Mutational analysis of an antibody Fv against a DUF4258 protein

The target was a bacterial DUF4258 domain-containing protein, possibly represented here by a single domain. Its binding site lay mainly on β-strands, which presented hydrophobic side chains, exposed backbone and several charged groups.

Target sequence: MTTQFTGMKIFSTTLARDREAMGDNITRWIHDNQQLEIVDKIVTQSSDKEFHCLTITLFYRERPRP

Starting Fv: VH: QITLKESGPTLVKPTQTLTLTCTFSGFSLSTDITIDSWIRQPPGKALEWLAFIVSKDLKANNPSLKSRLTVTKDTSKNQVVLTMTNMDPVDTATYYCARGGHAILDEYWGQGTLVTVSS VL: DIQMTQSPSSLSTSVGDRVTITCRASQGIQNELAWYQQKPGKAPKLLIYEASNLASGVASRFSGSGSGTDFTFTISSLQPEDVATYFCQQYFKAPFTFGQGTKLEIK

Here is the predicted structure of the unmutated complex.
Amino acid sequence: MTTQFTGMKIFSTTLARDREAMGDNITRWIHDNQQLEIVDKIVTQSSDKEFHCLTITLFYRERPRP
Amino acid sequence: QITLKESGPTLVKPTQTLTLTCTFSGFSLSTDITIDSWIRQPPGKALEWLAFIVSKDLKANNPSLKSRLTVTKDTSKNQVVLTMTNMDPVDTATYYCARGGHAILDEYWGQGTLVTVSS
Amino acid sequence: DIQMTQSPSSLSTSVGDRVTITCRASQGIQNELAWYQQKPGKAPKLLIYEASNLASGVASRFSGSGSGTDFTFTISSLQPEDVATYFCQQYFKAPFTFGQGTKLEIK
């Protein structure tokens, strides 16, 4: 029994204040896409030169129809 | 220095099972969460996505091939393995493994290995 | 399956020219689109993800735009090392399909 996903959405930012906006953007995206079920997420940080990049990847699939 | 290397047979007969191994250097699969991929390119044709794997419990296969494909990660060997059953001449292609850097899709690719399926 | 159609299939132009390649999805994919560069005998290299985000270490002359079904990839000033085939890929819905490619050459 493996978790299958059919698509993914990537959110990325380098600024600390943009991370709060990222959370709002993710919430809005999920709300606007209720036909999709979020089956997992990956949160990563990376350094790129002088900045840390925060990336959130949502893995989703289509919800079963009633 | 992240590098990926595909290994396995270059000639396979129809109906046989292909097993390809992707070996990673420059990072550890046991400590990093990564999205890893298999993609193929038939001669003169477009790239075709085969599978993504993050973990044994989070993966996806191309629906047109799902019954033929198995992808596994072996973190102790730093390897991702593709198994594809019932090979046919139409499966002749260059097979690539790829890794997303910090969840960015397919940022690092192996050089690819040509697999020919012929009698 | 979501089909990705690239235009043109090939392009020949001069160093310093602006290059534009388009990719059209058969249905909406939001901005879940990547662009790759593939040189002969080599594996593809990621240039753009999420339609417009430059991948790490990619030159600033490369850019992307678009959302929904219509996407554009641009090289602002063509350099000799940019001779390659360019591909788009969608990752909105599996199977994660690629465009057929655009072969770019220097006159």
């Amino acid at each position: 029994m493996t978790t299958q996903f059919t698509g993914m959405k990537i959110f990325s930012t380098t600024l600390a204040r943009d991370r709060e906006a990222m959370g709002d953007n993710i919430t809005r995206w999920i709300h606007d896409n209720q036909q999709l079920e979020i089956v997992d997420k990956i949160v990563t940080q990376s350094s790129d030169k002088e900045f840390h990049c925060l990336t959130i990847t949502l893995f989703y699939r289509e919800r079963p129809r009633p | 220095q992240i590098t990926l290397k595909e290994s396995g047979p270059t000639l396979v007969k129809p109906t046989q099972t292909l097993t390809l191994t992707c070996t990673f250097s420059g990072f550890s699969l046991s400590t990093d969460i990564t999205i890893d991929s298999w993609i193929r390119q038939p001669p003169g044709k477009a790239l075709e996505w085969l599978a993504f794997i993050v973990s044994k419990d989070l993966k996806a296969n191309n629906p047109s091939l799902k019954s033929r494909l198995t992808v596994t990660k072996d973190t102790s060997k730093n390897q991702v393995v593709l198994t594809m059953t019932n090979m046919d001449p139409v499966d002749t292609a260059t097979y690539y493994c790829a890794r997303g850097g910090h969840a960015i899709l397919d940022e690092y690719w192996g050089q690819g290995t040509l697999v020919t399926v012929s009698s | 399956d979501i089909q990705m159609t690239q235009s043109p299939s090939s392009l020949s132009t001069s160093v310093g020219d602006r290059v534009t390649i388009t990719c059209r999805a058969s249905q909406g994919i939001q901005n879940e689109l990547a662009w790759y560069q593939q040189k002969p005998g080599k594996a593809p290299k990621l240039l753009i993800y999420e339609a417009s985000n430059l991948a790490s270490g990619v030159a600033s002359r490369f850019s992307g735009s678009g959302s929904g079904t219509d996407f554009t990839f641009t090289i602002s000033s063509l350099q000799p090392e940019d001779v390659a085939t360019y591909f788009c890929q969608q990752y909105f819905k599996a199977p994660f399909t690629f465009g057929q490619g655009t072969k770019l050459e220097i006159k």

Structures and the direction of every change in binding were computed, and none was checked by experiment. Each trial was made on the template, meaning the best design up to that point, and compared with it. Binder residues are labelled VH or VL and numbered sequentially along each chain; residues without a chain label belong to the target.

Trial 1 combined VH L58M and VH A60L in CDR-H2 and was predicted to be tolerated, leaving the template unchanged. Methionine kept the original leucine's packing against target F5, D40 and F59 but lost T3, while VH L60 still lay against F5. A neighbouring backbone hydrogen bond to T3 disappeared and contacts formed elsewhere, suggesting an even exchange.

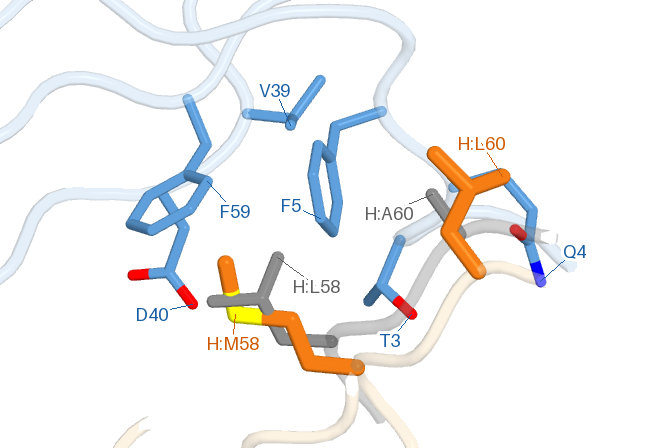
VH L58M and VH A60L beside target T3, F5, D40 and F59, with old side chains gray, new ones orange and target residues blue. These views use one predicted model apiece and draw its polar contacts as dashes; the text follows the consensus of the predictions, so the two can differ.

In trial 2, VL F96Y in CDR-L3 was expected to reduce affinity and was discarded. The phenylalanine had rested against target F5, T6, G7 and M8. The variant could not be placed reliably on the target, but a plausible cause is that this snug, largely nonpolar site had no room or partner for a hydroxyl.

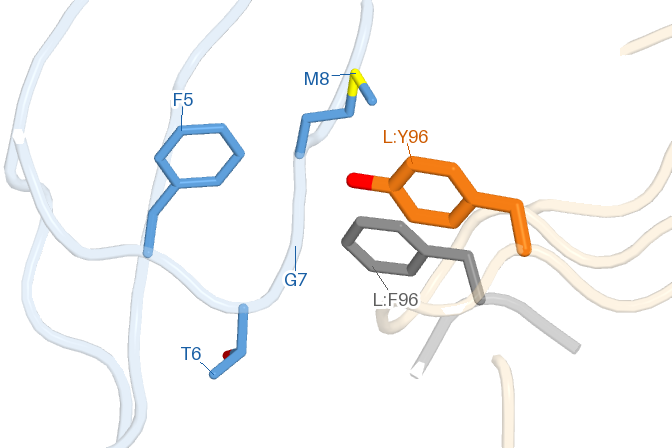
VL F96Y beside target F5, T6, G7 and M8.

Trial 3 paired VH L58K with VL E50W in CDR-L2, and predicted affinity fell, so neither was kept. No dependable model of the complex emerged. Lysine may have brought a charge against hydrophobic target F5 and F59, while tryptophan put a bulky ring where glutamate had formed a salt bridge with K9. Either could have been responsible.

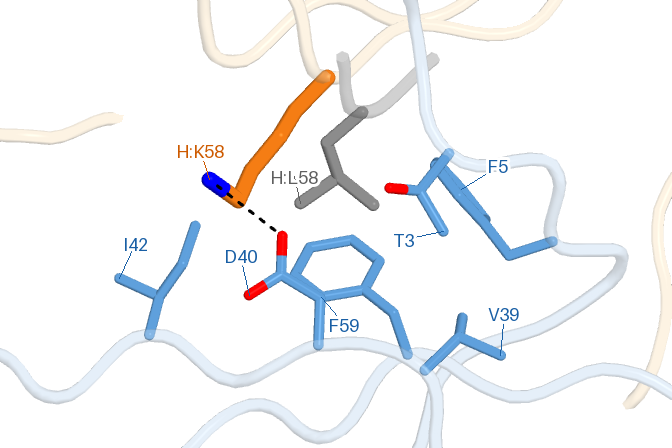
VH L58K beside target T3, F5, D40 and F59.

VH K59H in CDR-H2, trial 4, left predicted affinity about level and was not adopted. Like lysine, histidine packed against target T2 and made a backbone hydrogen bond with T3, an interaction that depends little on the side chain.

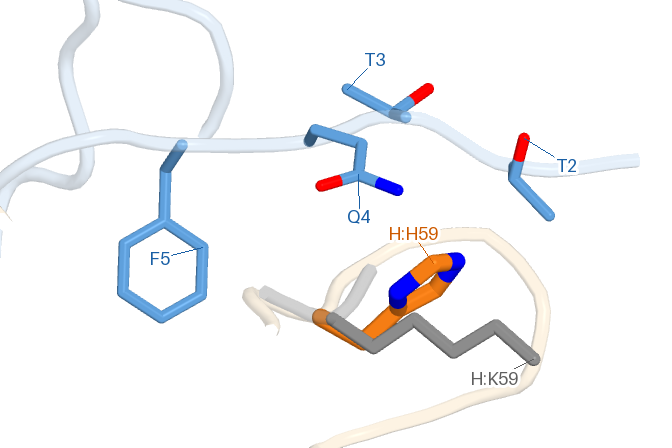
VH K59H along target T2 to F5.

Trial 5 introduced VH D57G in CDR-H2 and VL Y91Q in CDR-L3, a pair expected neither to help nor to hurt, and the template stood. Glycine preserved the backbone bonding to target T3. Glutamine gave up the tyrosine's packing on M8 and I10 and its backbone bond to M8, only grazing M8 and Y60. Despite some gains elsewhere, the contacts did not explain why these losses cost so little.

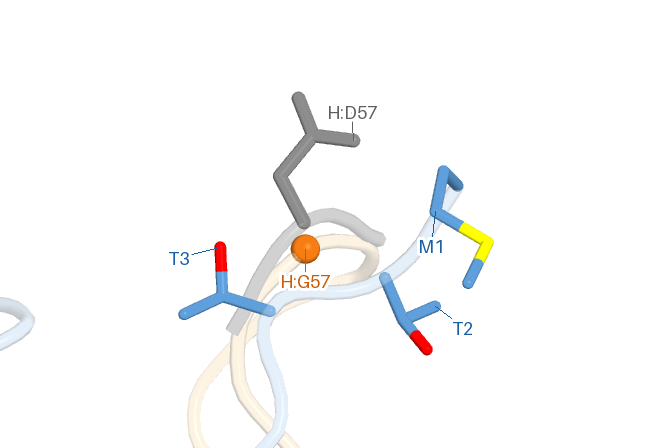
VH D57G beside target M1, T2 and T3.

Trial 6, VL E32Y in CDR-L1 with VL Y49L in the framework, was predicted to be severely damaging and was rejected. The glutamate had formed a salt bridge with target K9, and the framework tyrosine had lain against I10. Crowding by the new ring near K9 is one possible cause, but the variant's binding geometry was uncertain and the mutations were not separated.

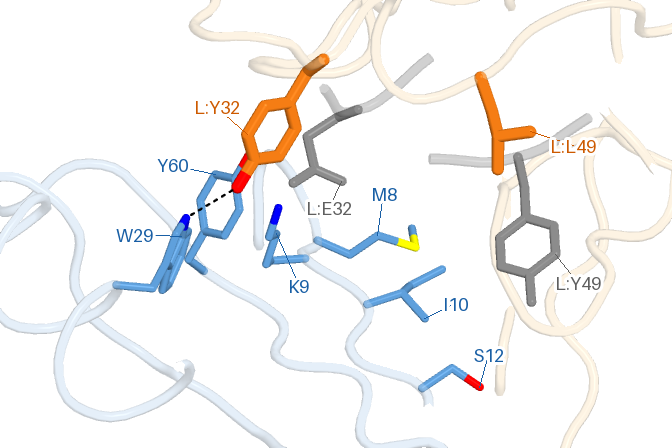
VL E32Y and VL Y49L near target K9, I10, S12 and Y60.

In trial 7, VH S55R in CDR-H2 was expected to enhance affinity greatly, and it entered the template. Serine had made no lasting contact, whereas arginine formed a salt bridge with target D40. Its length and positive charge probably let it engage a carboxylate that serine could not reach. CDR-H3 also gained contacts with T55 and I10.

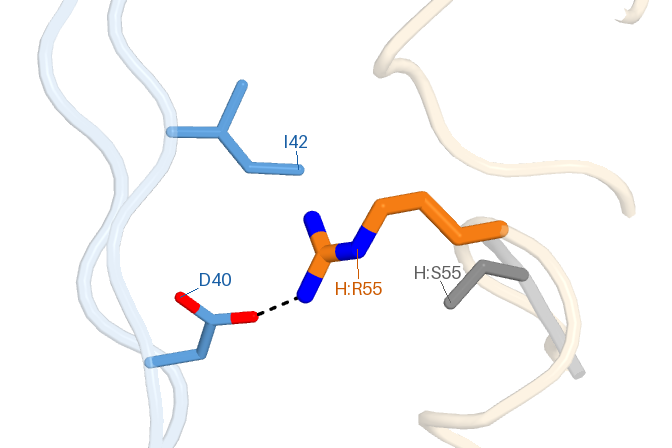
VH S55R beside target D40 and I42.

With VL Y49W and VL E50Y in trial 8, predicted affinity fell and the template was retained. Tryptophan lost the tyrosine's contacts with target I10 and S12, and VL Y50 lay against K9 and I10 without the former salt bridge. Backbone hydrogen bonds from VH H102 and VL Y91 also vanished, suggesting that the larger rings disturbed the fit more widely.

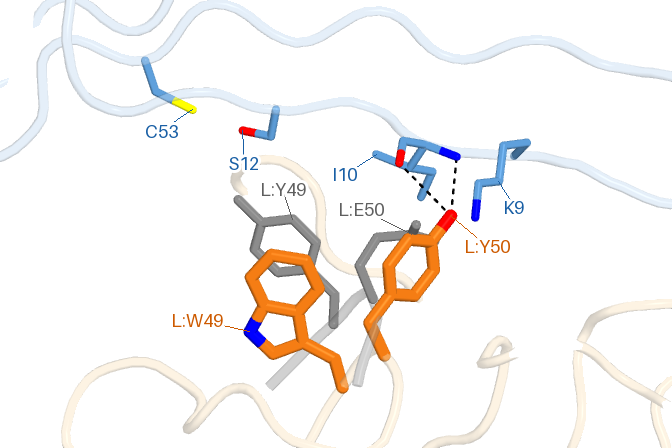
VL Y49W and VL E50Y beside target K9, I10 and S12.

Trial 9 joined VH N61Y in CDR-H2 to VH H102L in CDR-H3; the pair was expected to hurt and was dropped. VH position 61 only brushed target Q4 in either form. Leucine kept the histidine's contact with S46 but lost C53 and the backbone hydrogen bonds to T44 and T55, although the decline could not be assigned to it alone.

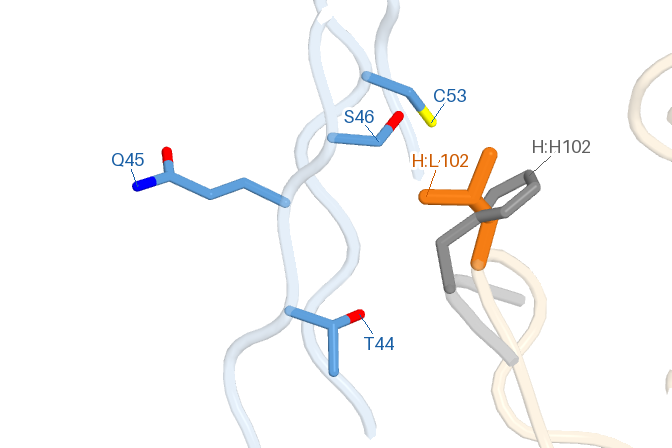
VH H102L beside target T44, Q45, S46 and C53.

Trial 10, VH D57S with VL E32N, was predicted to be advantageous, and both were carried forward. Serine maintained the backbone bond to target T3. Asparagine exchanged the salt bridge with K9 for hydrogen bonds to K9, Y60 and the backbone of M8. A short amide, able to donate as well as accept hydrogen bonds, may have suited this spot, though the serine could also have contributed.

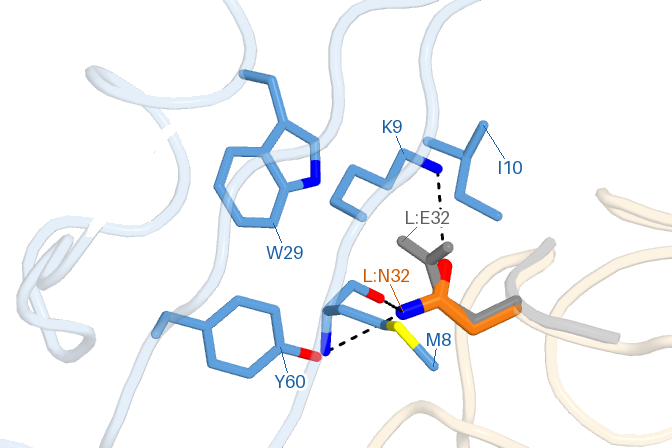
VL E32N among target M8, K9, W29 and Y60.

VH I35L in CDR-H1 and VL N31S in CDR-L1 followed in trial 11, where predicted affinity rose and the variant became the template. Leucine packed against target M8 and F59 as isoleucine had, while serine lost the asparagine's hydrogen bond to K9. These contacts did not explain the gain, although leucine's different branching may have fitted better.

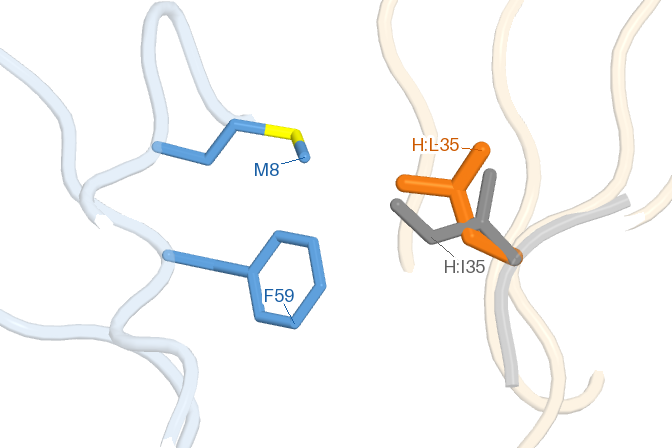
VH I35L beside target M8 and F59.

In trial 12, VH H102L alone was predicted to be tolerated but was not kept. Histidine had engaged target T44, Q45, S46 and T55; leucine lay against M8 instead, and VH I104 took up a backbone bond to T44. This hinted that VH N61Y had contributed to the decline in trial 9, though the templates differed.

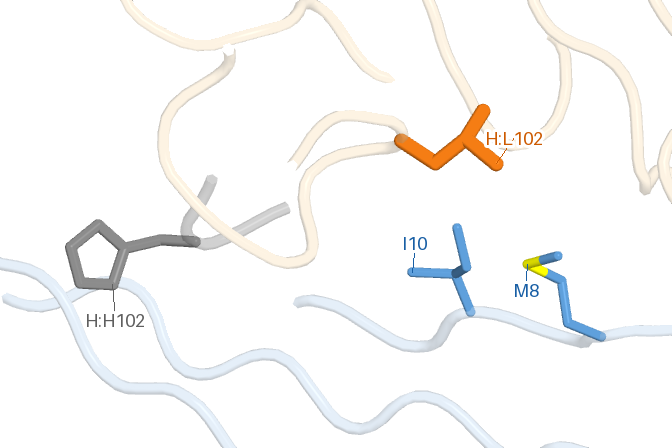
VH H102L near target M8 and I10, with the old binder superimposed on the new pose.

Trial 13 combined VH K59S and VL Y49I, with no appreciable change in predicted affinity and none to the template. Serine lost the packing on target T2 but preserved backbone bonds to T3 and F5. Isoleucine scarcely reached I10 and lost S12, so the tyrosine's contacts appeared dispensable.

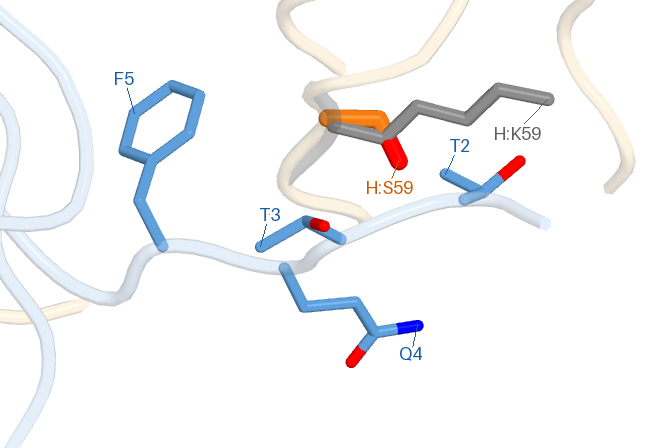
VH K59S along target T2 to F5.

VL F92Y in CDR-L3, trial 14, was expected to be neutral and was set aside. Both residues hydrogen-bonded to target Y60 through their backbone, which probably made the added hydroxyl unimportant.

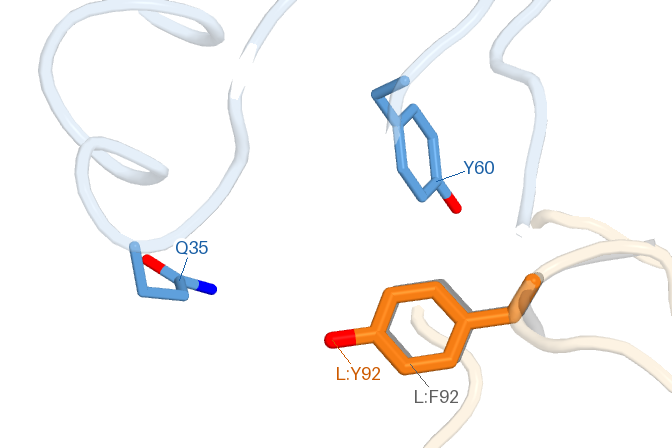
VL F92Y near target Q35 and Y60.

In trial 15, VH S57N was predicted to be tolerated, and the template kept its serine. Asparagine retained the backbone bond to target T3 and added packing and a hydrogen bond at M1. Contacts with a presumably mobile chain end may be worth little.

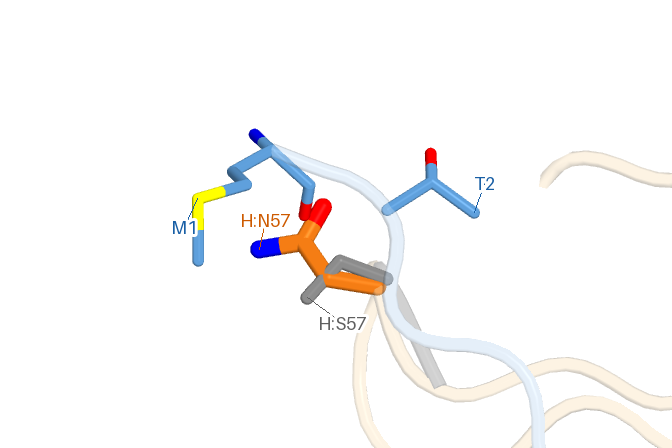
VH S57N beside target M1 and T2.

Trial 16 paired VH S57L with VL E50I; predicted affinity held steady and neither was adopted. Leucine kept the backbone bond to target T3 and touched M1. Isoleucine still packed on I10 but lost the salt bridge with K9, perhaps offset by a new hydrogen bond from VL Q30 to that lysine.

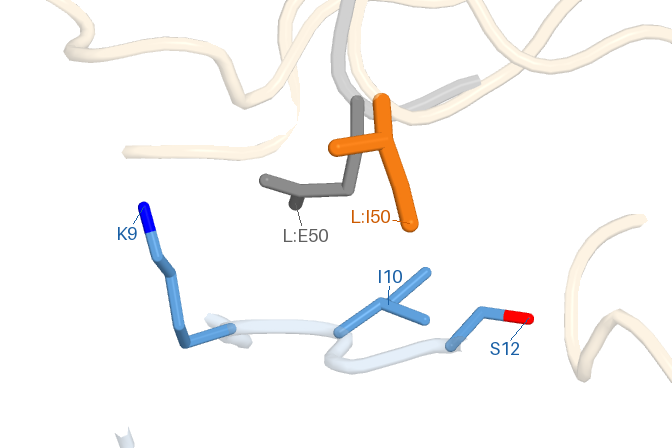
VL E50I beside target K9, I10 and S12.

The best design was therefore that of trial 11, carrying VH I35L, VH S55R, VH D57S, VL N31S and VL E32N. Its interface was modelled with confidence, and its predicted affinity was far above that of the starting Fv.

Final Fv: VH: QITLKESGPTLVKPTQTLTLTCTFSGFSLSTDITLDSWIRQPPGKALEWLAFIVRKSLKANNPSLKSRLTVTKDTSKNQVVLTMTNMDPVDTATYYCARGGHAILDEYWGQGTLVTVSS VL: DIQMTQSPSSLSTSVGDRVTITCRASQGIQSNLAWYQQKPGKAPKLLIYEASNLASGVASRFSGSGSGTDFTFTISSLQPEDVATYFCQQYFKAPFTFGQGTKLEIK

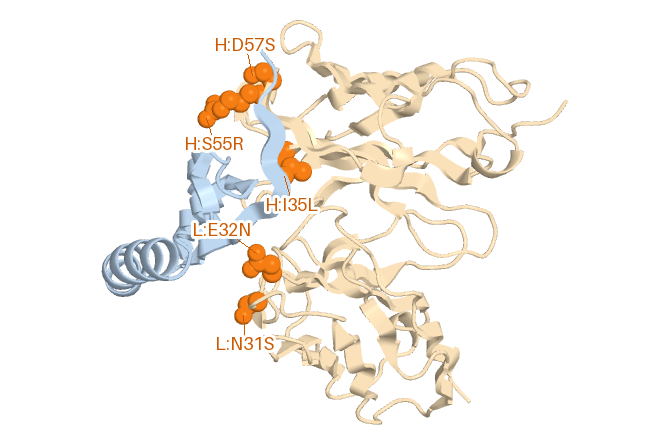
The final complex, with the target pale blue, the binder pale orange and side chains that differ from the start as orange spheres.

Overall, the predictions favoured nonpolar cover for target F5, M8, I10, I42 and F59, supplied by residues including VH L35, VH F52, VH L58, VH I104, VH L105 and VL F96. Around this core, the clearest preference was for arginine at VH 55, opposite D40. A small amide at VL 32 and leucine at VH 35 were also favoured, though each only as part of a pair. VH 57, VH 59 and VL 92 acted mainly through their backbone and accepted other side chains. The predictions argued against tyrosine at VL 96 and, less certainly because the mutations were paired, against lysine at VH 58, tyrosine at VH 61 and larger aromatic residues at VL 32, VL 49 and VL 50, near target K9 and I10.